The binder in this study covers a broad surface of a proline dehydrogenase from Acidobacteriota. Helices near the two ends of the target chain present a largely hydrophobic face, and beside it lies a recess of strands and loops with charged side chains at its edge.

Target sequence: MLRTMLLTLSRQNWLRDWMQNSPSAARFTSRFVAGRTLGQALAVCQKLRKEGILATLDHLGENVTSIEEAGTSRDAYLKALDGIADNEIGSTVSVKLTQMGLDISEHHARENVRQLAARARELGTRIEIDMESSAYVDRTLAIVRMVHAGTANARAVIQAYLRRSEADIEQLCKDGIPVRLCKGAYSEPAAVAFQNKDEVDANYLRLMRKLMTDGVYPAIASHDERMVREAIREARERGLKAKDFEIQMLYGIRRDLQKELVMDGYRLRLYVPYGDAWYPYFMRRLAEKPANVWFLVRNLMKA

Starting design, a 68-residue minibinder: MEEFLEKLRNLDEEDRDNFINVFGYMFMAQQISEFDGLDDGIFALDFMEDEDAEDFKTSLKKLIKKLS

Co-folded model of the target and the binder:
Amino acid sequence: MLRTMLLTLSRQNWLRDWMQNSPSAARFTSRFVAGRTLGQALAVCQKLRKEGILATLDHLGENVTSIEEAGTSRDAYLKALDGIADNEIGSTVSVKLTQMGLDISEHHARENVRQLAARARELGTRIEIDMESSAYVDRTLAIVRMVHAGTANARAVIQAYLRRSEADIEQLCKDGIPVRLCKGAYSEPAAVAFQNKDEVDANYLRLMRKLMTDGVYPAIASHDERMVREAIREARERGLKAKDFEIQMLYGIRRDLQKELVMDGYRLRLYVPYGDAWYPYFMRRLAEKPANVWFLVRNLMKA
Amino acid sequence: MEEFLEKLRNLDEEDRDNFINVFGYMFMAQQISEFDGLDDGIFALDFMEDEDAEDFKTSLKKLIKKLS
Repeated sequence: MLRTMLLTLSRQNWLRDWMQNSPSAARFTSRFVAGRTLGQALAVCQKLRKEGILATLDHLGENVTSIEEAGTSRDAYLKALDGIADNEIGSTVSVKLTQMGLDISEHHARENVRQLAARARELGTRIEIDMESSAYVDRTLAIVRMVHAGTANARAVIQAYLRRSEADIEQLCKDGIPVRLCKGAYSEPAAVAFQNKDEVDANYLRLMRKLMTDGVYPAIASHDERMVREAIREARERGLKAKDFEIQMLYGIRRDLQKELVMDGYRLRLYVPYGDAWYPYFMRRLAEKPANVWFLVRNLMKA
Repeated sequence: MEEFLEKLRNLDEEDRDNFINVFGYMFMAQQISEFDGLDDGIFALDFMEDEDAEDFKTSLKKLIKKLS
């Protein structure tokens, strides 16, 4: 019911126009979305660079239902890479393979990613390949390995809530492939994923320690101060310097912790979403995990 | 569903701002969940600035009163 409602709202053009063009909406969304255009995203990245903060750009695109639409998404990322280079920003891009056509044709998704990786290499940067639901893990890692064998400029993303993740990290470390470690948010059965927070948190710490020990340039993606402090402690115990790993956080979230990390000399990279289709994208994302909506409403009823 | 859409279409400017705020904060919670695995929205609010968290709660209460 709630999922169907959110998907229905995502398809309302009058609501999309209202949300994306309202001055009130623009003021609010500027806190966590760089804007609708590449120019706005690049301006945010330049401002962050002046503050000593790195970025990775995420283009929020329409739902991809054809090879042609996947090509449009690829072209948006090629423009982003050119803009990063032209403005000497030094940012990476974060790419979801479903936006490259993975659900339609793995062959075309591979070709789209190969083009992005090649362009990023020419421009002296890398691509970060986001992990989606568990159904995509094997194909996603195969594409990461393809890029590694070619231009060697991809970062993999691994989700601590998946039971398979320890084995995947061990192999990625052997291959010398940099990893971003997240907890994960997709709904998965118990055979595939840990079902409670304590297990996910414990596994996150265990995988983080493995990355700090055996990994190449680990990225620890978390807003949880306990996870970040434990990562810093582990890096120090392993003799890693601040330049040997990075912390990743969302644009606009925990700005207090962001400032603290930069002042303490750690490398911080922010995930910066932008795009003309941010409203329908957001509604689809909410529909995939409506529990966040339910908990917010429940919490408000108590207050 | 058609009734809910009509209620949204008929909101005045102030109530539209409340809807925008509620939606934006729900999106923030969803974005955070990709990094931190947040299955309850309470943790997402804990990562917000105090003013933003209070703004969200106020906007949601006003919107619920208007649409209920």

The binder's first helix lies along the target's N-terminal helices. Its long second helix runs from the target's W18 past F282 and places the binder's F35 and D36 beside the target's H223. The third and fourth helices cover the target's L296 and L300. All structures and binding effects described here come from computation, not experiment. Each variant is made from the current lead, initially the starting design, and is compared with it.

When introduced together, N to L at position 21 and L to E at position 60 have essentially no predicted effect on binding. In the second helix, N21 only grazes the target's F28, whereas leucine rests against the target's R27. In the fourth, glutamate gives up leucine's hydrophobic contacts with the target's V297 and L300 and meets F295 instead. A gain and a loss may cancel, or both may be small. The lead is unchanged.

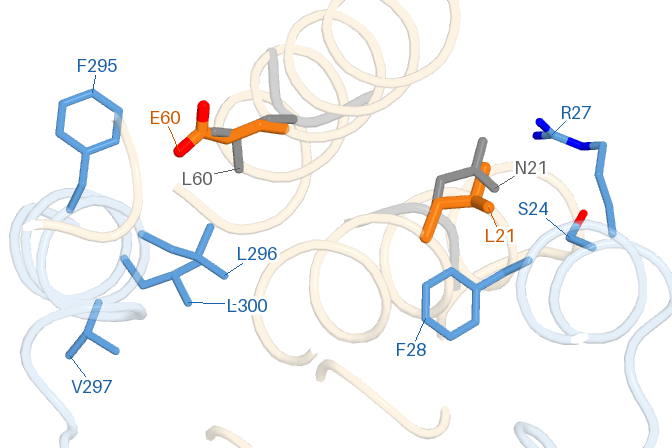
The substitutions at positions 21 and 60 near the target's R27, F28, F295, V297 and L300, with old side chains gray, new ones orange and target residues blue. These views use one predicted model apiece and draw its polar contacts as dashes; the description keeps to bonds found in a majority of the models.

Between the current lead and a variant with E to L at position 34, neither is predicted to be the better binder. This second-helix glutamate forms a salt bridge with the target's R285, which leucine exchanges for nonpolar contact with the target's A185. The ion pair therefore appears replaceable, though the substitution is not kept.

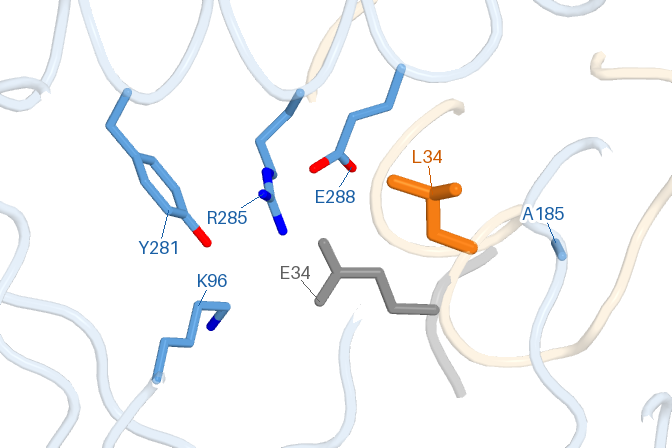
E to L at position 34, with the target's A185, R285 and E288.

When L to I at position 8 and D to N at position 40 are modeled, the complex is stabilized. L8, in the first helix, only brushes the target's L9, W14 and W18, while isoleucine settles against W14. Loop residue 40 stays beside the target's F295 but sheds its charge, which may suit an aromatic neighbor. The binder's E34 also gains a salt bridge to the target's K289. Neither substitution can be credited alone, and both enter the lead.

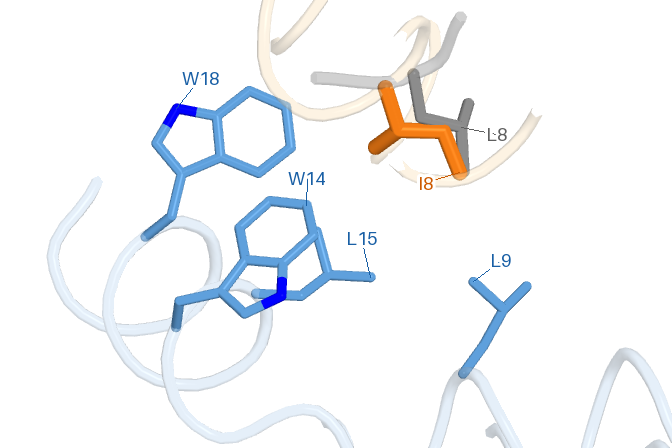
L to I at position 8, among the target's L9, W14, L15 and W18.

Predicted affinity following D to T at position 17 and K to R at position 57 is maintained. Threonine preserves the second helix's hydrogen bond to the target's S24, suggesting that this bond needs no charge. Arginine, in the fourth helix, lies against the target's L300 as lysine does. The lead stands.

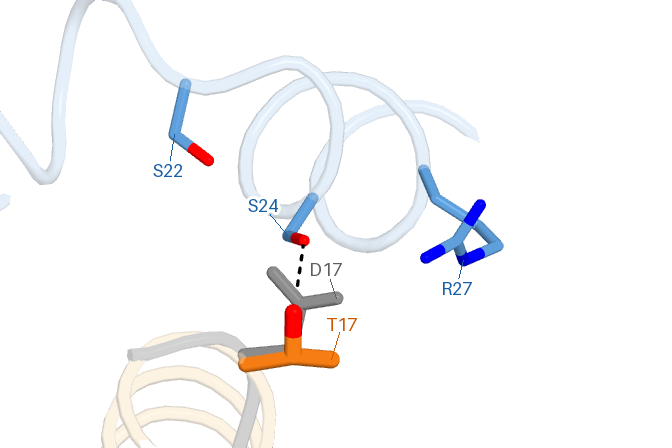
D to T at position 17, near the target's S22, S24 and R27.

F to V at position 19, with L to I at position 38, is expected to leave the binder about equally potent. The second-helix phenylalanine touches the target's L15 and M19, whereas the smaller valine touches W18. The binder's F23 picks up L15 and M19, perhaps compensating. Loop residue 38 makes only glancing contact in either form. Neither substitution is retained.

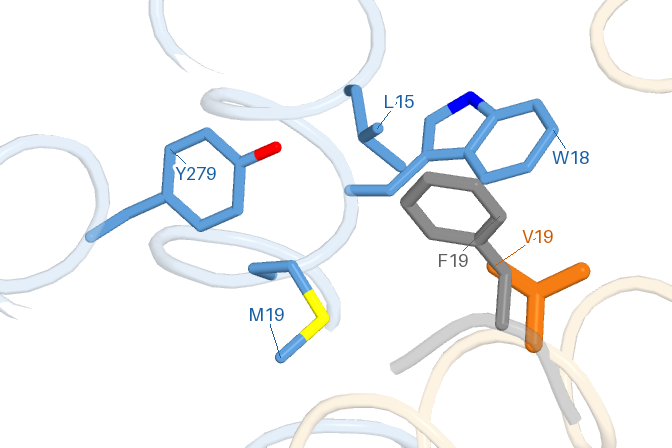
F to V at position 19, with the target's L15, W18, M19 and Y279.

Introducing Q to H at position 30 and I to L at position 42 makes little difference to computed binding. Q30, in the second helix, hydrogen-bonds to the backbone of the target's R285 and touches L286 and K289; histidine merely leans on R285. In the third helix, leucine keeps contact with the target's N299 and trades L300 for F295. New aromatic contacts from the binder's F27 may offset the lost bond. The lead stays the same.

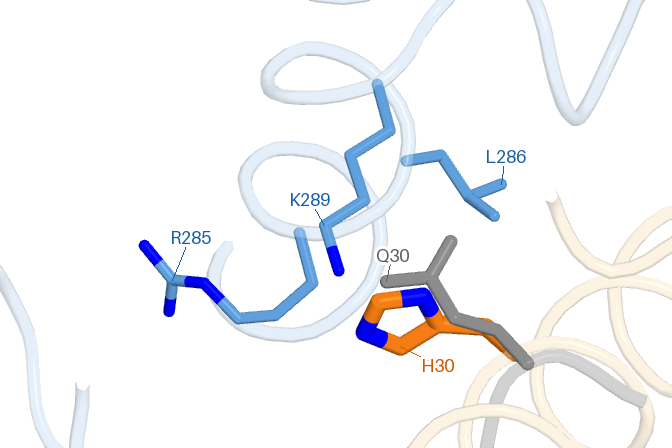
Q to H at position 30, beside the target's R285, L286 and K289.

Comparing the current lead with a variant carrying Y to R at position 25 and K to F at position 61, the predictions favor neither. The second-helix tyrosine hydrogen-bonds to the target's R31 and touches F32, while arginine scarcely reaches F28. In the fourth helix, phenylalanine keeps lysine's contact with the target's M301 but loses its hydrogen bond to the backbone of A303. The contacts do not explain why these losses cost so little. The variant is set aside.

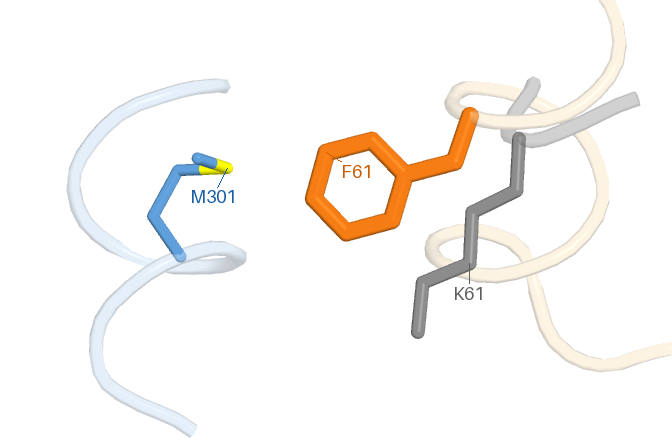
K to F at position 61 beside the target's M301, with the old binder laid onto the new pose.

Modeling G to T at position 24 and G to S at position 41 yields a more stable complex. Both helical glycines have little contact with the target. Threonine now fits against the target's T29 and F32, while serine touches N292 and L296 and hydrogen-bonds to the backbone of N292. The binder's Q30 also gains a hydrogen bond to N292. Small side chains plausibly fill unused space, and replacing glycine may steady the helices. The pair is carried forward, its individual contributions unresolved.

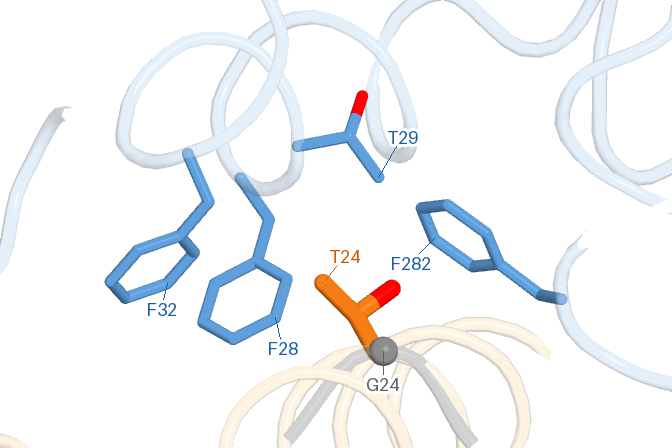
G to T at position 24, with the target's F28, T29, F32 and F282.

With F to Y at position 35 and L to Y at position 45, predicted affinity decreases. F35 occupies the recess formed by the target's A221 to H223 and Q248 to L250. Tyrosine keeps the backbone hydrogen bond to the target's K183 but loses S222 and Q248 and meets C182. Third-helix residue 45 touches the target's L300 either way, yet the nearby binder residue S41 loses its hold on N292 and L296. A poorly accommodated hydroxyl at 35 or excess bulk at 45 could be responsible. Both are discarded.

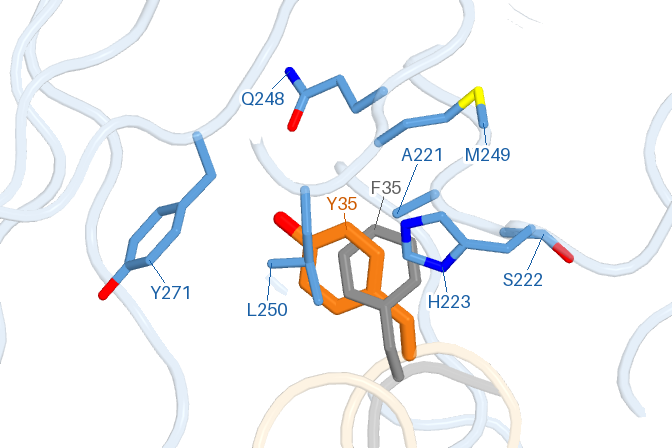
F to Y at position 35, among the target's A221, H223, Q248, M249 and L250.

R to L at position 16, together with I to V at position 42, is predicted to make the binder less potent. Second-helix residue 16 remains against the target's W18, but leucine lacks the positive charge that can favor an aromatic ring. Valine keeps the target's N299 and exchanges L300 for F295 and L296, and the binder's Q30 loses its bond to N292. The earlier leucine at 42 also gives up L300, without a net penalty, so that loss is a doubtful explanation. The lead is retained.

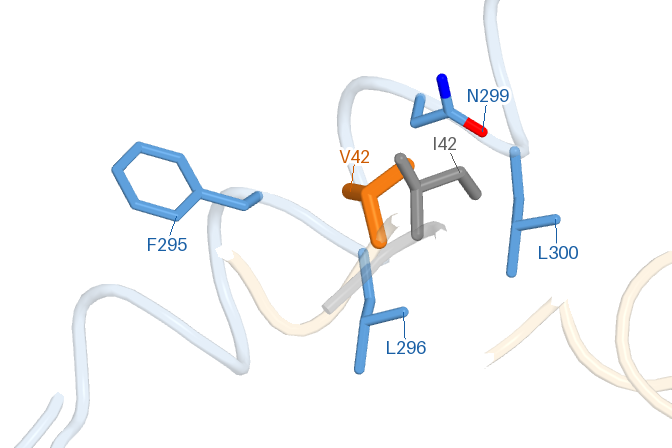
I to V at position 42, near the target's F295, L296, N299 and L300.

When placed in this binder, L to F at position 38 impairs predicted binding. The loop leucine just grazes the target's K197, whereas phenylalanine contacts N196. Elsewhere, the binder's M28 loses the target's I253, and Q30 loses L286 and its bond to N292. Since the earlier variant with isoleucine here is neutral, the larger ring may be displacing the neighboring helix. Leucine stays.

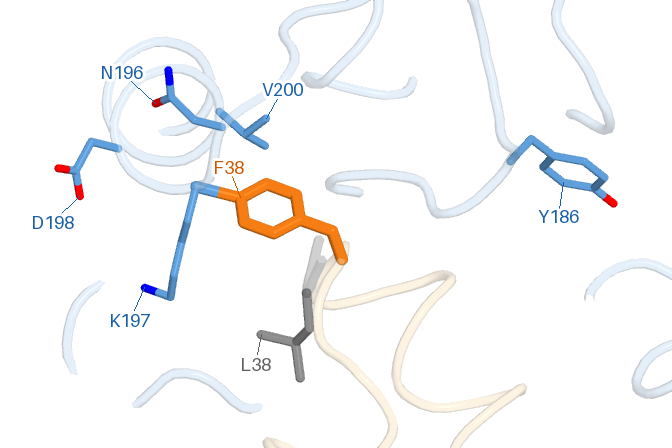
L to F at position 38, with the target's Y186, N196 and K197.

Of the current lead and a variant with F to V at position 23, the variant is the better predicted binder. In the second helix, phenylalanine contacts the target's M283 and L286, while valine contacts F282 and M283. The binder's L11 now reaches the target's W18, and R16 hydrogen-bonds to that residue's backbone and touches M19. Removing bulk seems to let this end of the binder seat more closely. Valine joins the lead, and here the gain belongs to a single substitution.

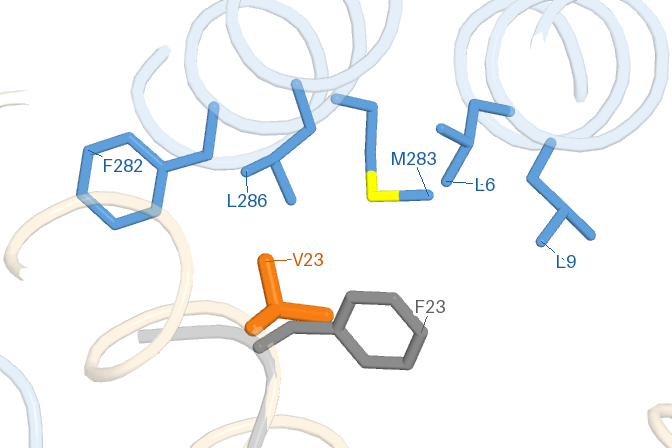
F to V at position 23, near the target's F282, M283 and L286.

When Q to W at position 30 and I to V at position 32 are modeled, the complex is greatly destabilized. Tryptophan lies against the target's F282 and R285 but loses glutamine's hydrogen bonds to N292 and the R285 backbone. Valine, in the same helix, keeps the target's I253 and adds L250. The binder's L11 contact and R16 hydrogen bond with the target's W18 also vanish. Histidine at 30 is tolerated in an earlier lead lacking the N292 bond, so tryptophan's bulk or the loss of that newer bond may be the cause, although valine cannot be excluded. The lead is unchanged.

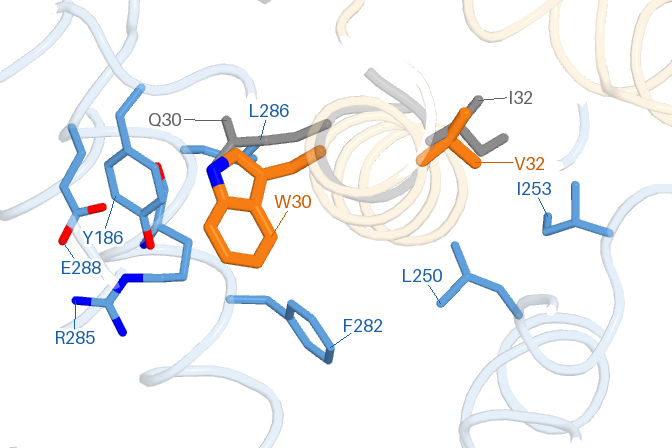
Q to W at position 30 and I to V at position 32, with the target's L250, I253, F282, R285 and L286.

Computed affinity following F to S at position 47 falls relative to the current lead. The third-helix phenylalanine lies against the target's H223 and R254, while serine retains only R254. The binder's Q30 again loses its bond to the target's N292. A broad ring probably covers this histidine and arginine in a way that a small polar group cannot, and phenylalanine is kept.

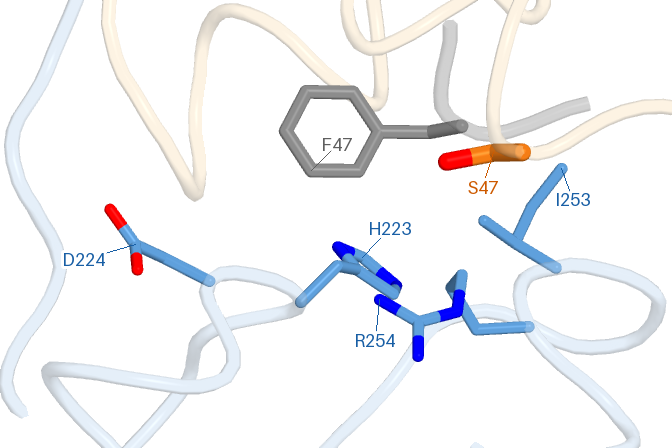
F to S at position 47, beside the target's H223, D224 and R254.

The best design overall is thus the lead carrying I8, V23, T24, N40 and S41. It is predicted to bind far better than the starting design, and its interface is modeled with confidence.

Final sequence: MEEFLEKIRNLDEEDRDNFINVVTYMFMAQQISEFDGLDNSIFALDFMEDEDAEDFKTSLKKLIKKLS

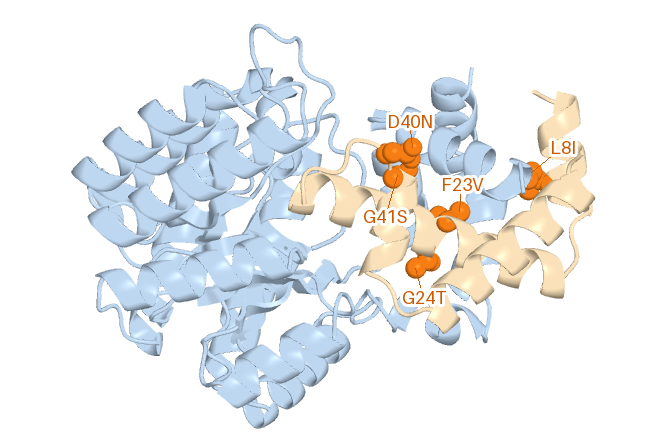
The final complex, with the target pale blue, the binder pale orange and side chains that differ from the start as orange spheres.

For this target, the predictions favor close-fitting side chains of modest size along the helical face. Valine at binder position 23 suits the target's F282 and M283. As pairs, they favor threonine at 24 with serine at 41, against the target's F32 and N292 respectively, and isoleucine at 8 with asparagine at 40, against its W14 and F295.

Around the target's H223 they favor phenylalanine at binder position 47 and, less certainly, at 35. The binder's D36 supplies hydrogen bonds there, and M26, F27 and M28 add hydrophobic contact along the second helix, though none of these is varied. Glutamine at 30 appears worth preserving, since weaker predicted binding repeatedly accompanies lost hydrogen bonds to the target's N292. The charges at binder positions 17 and 34 appear optional. The predictions disfavor phenylalanine at 23 or 38 and serine at 47, along with the pairings of tyrosines at 35 and 45, leucine at 16 with valine at 42, and above all tryptophan at 30 with valine at 32.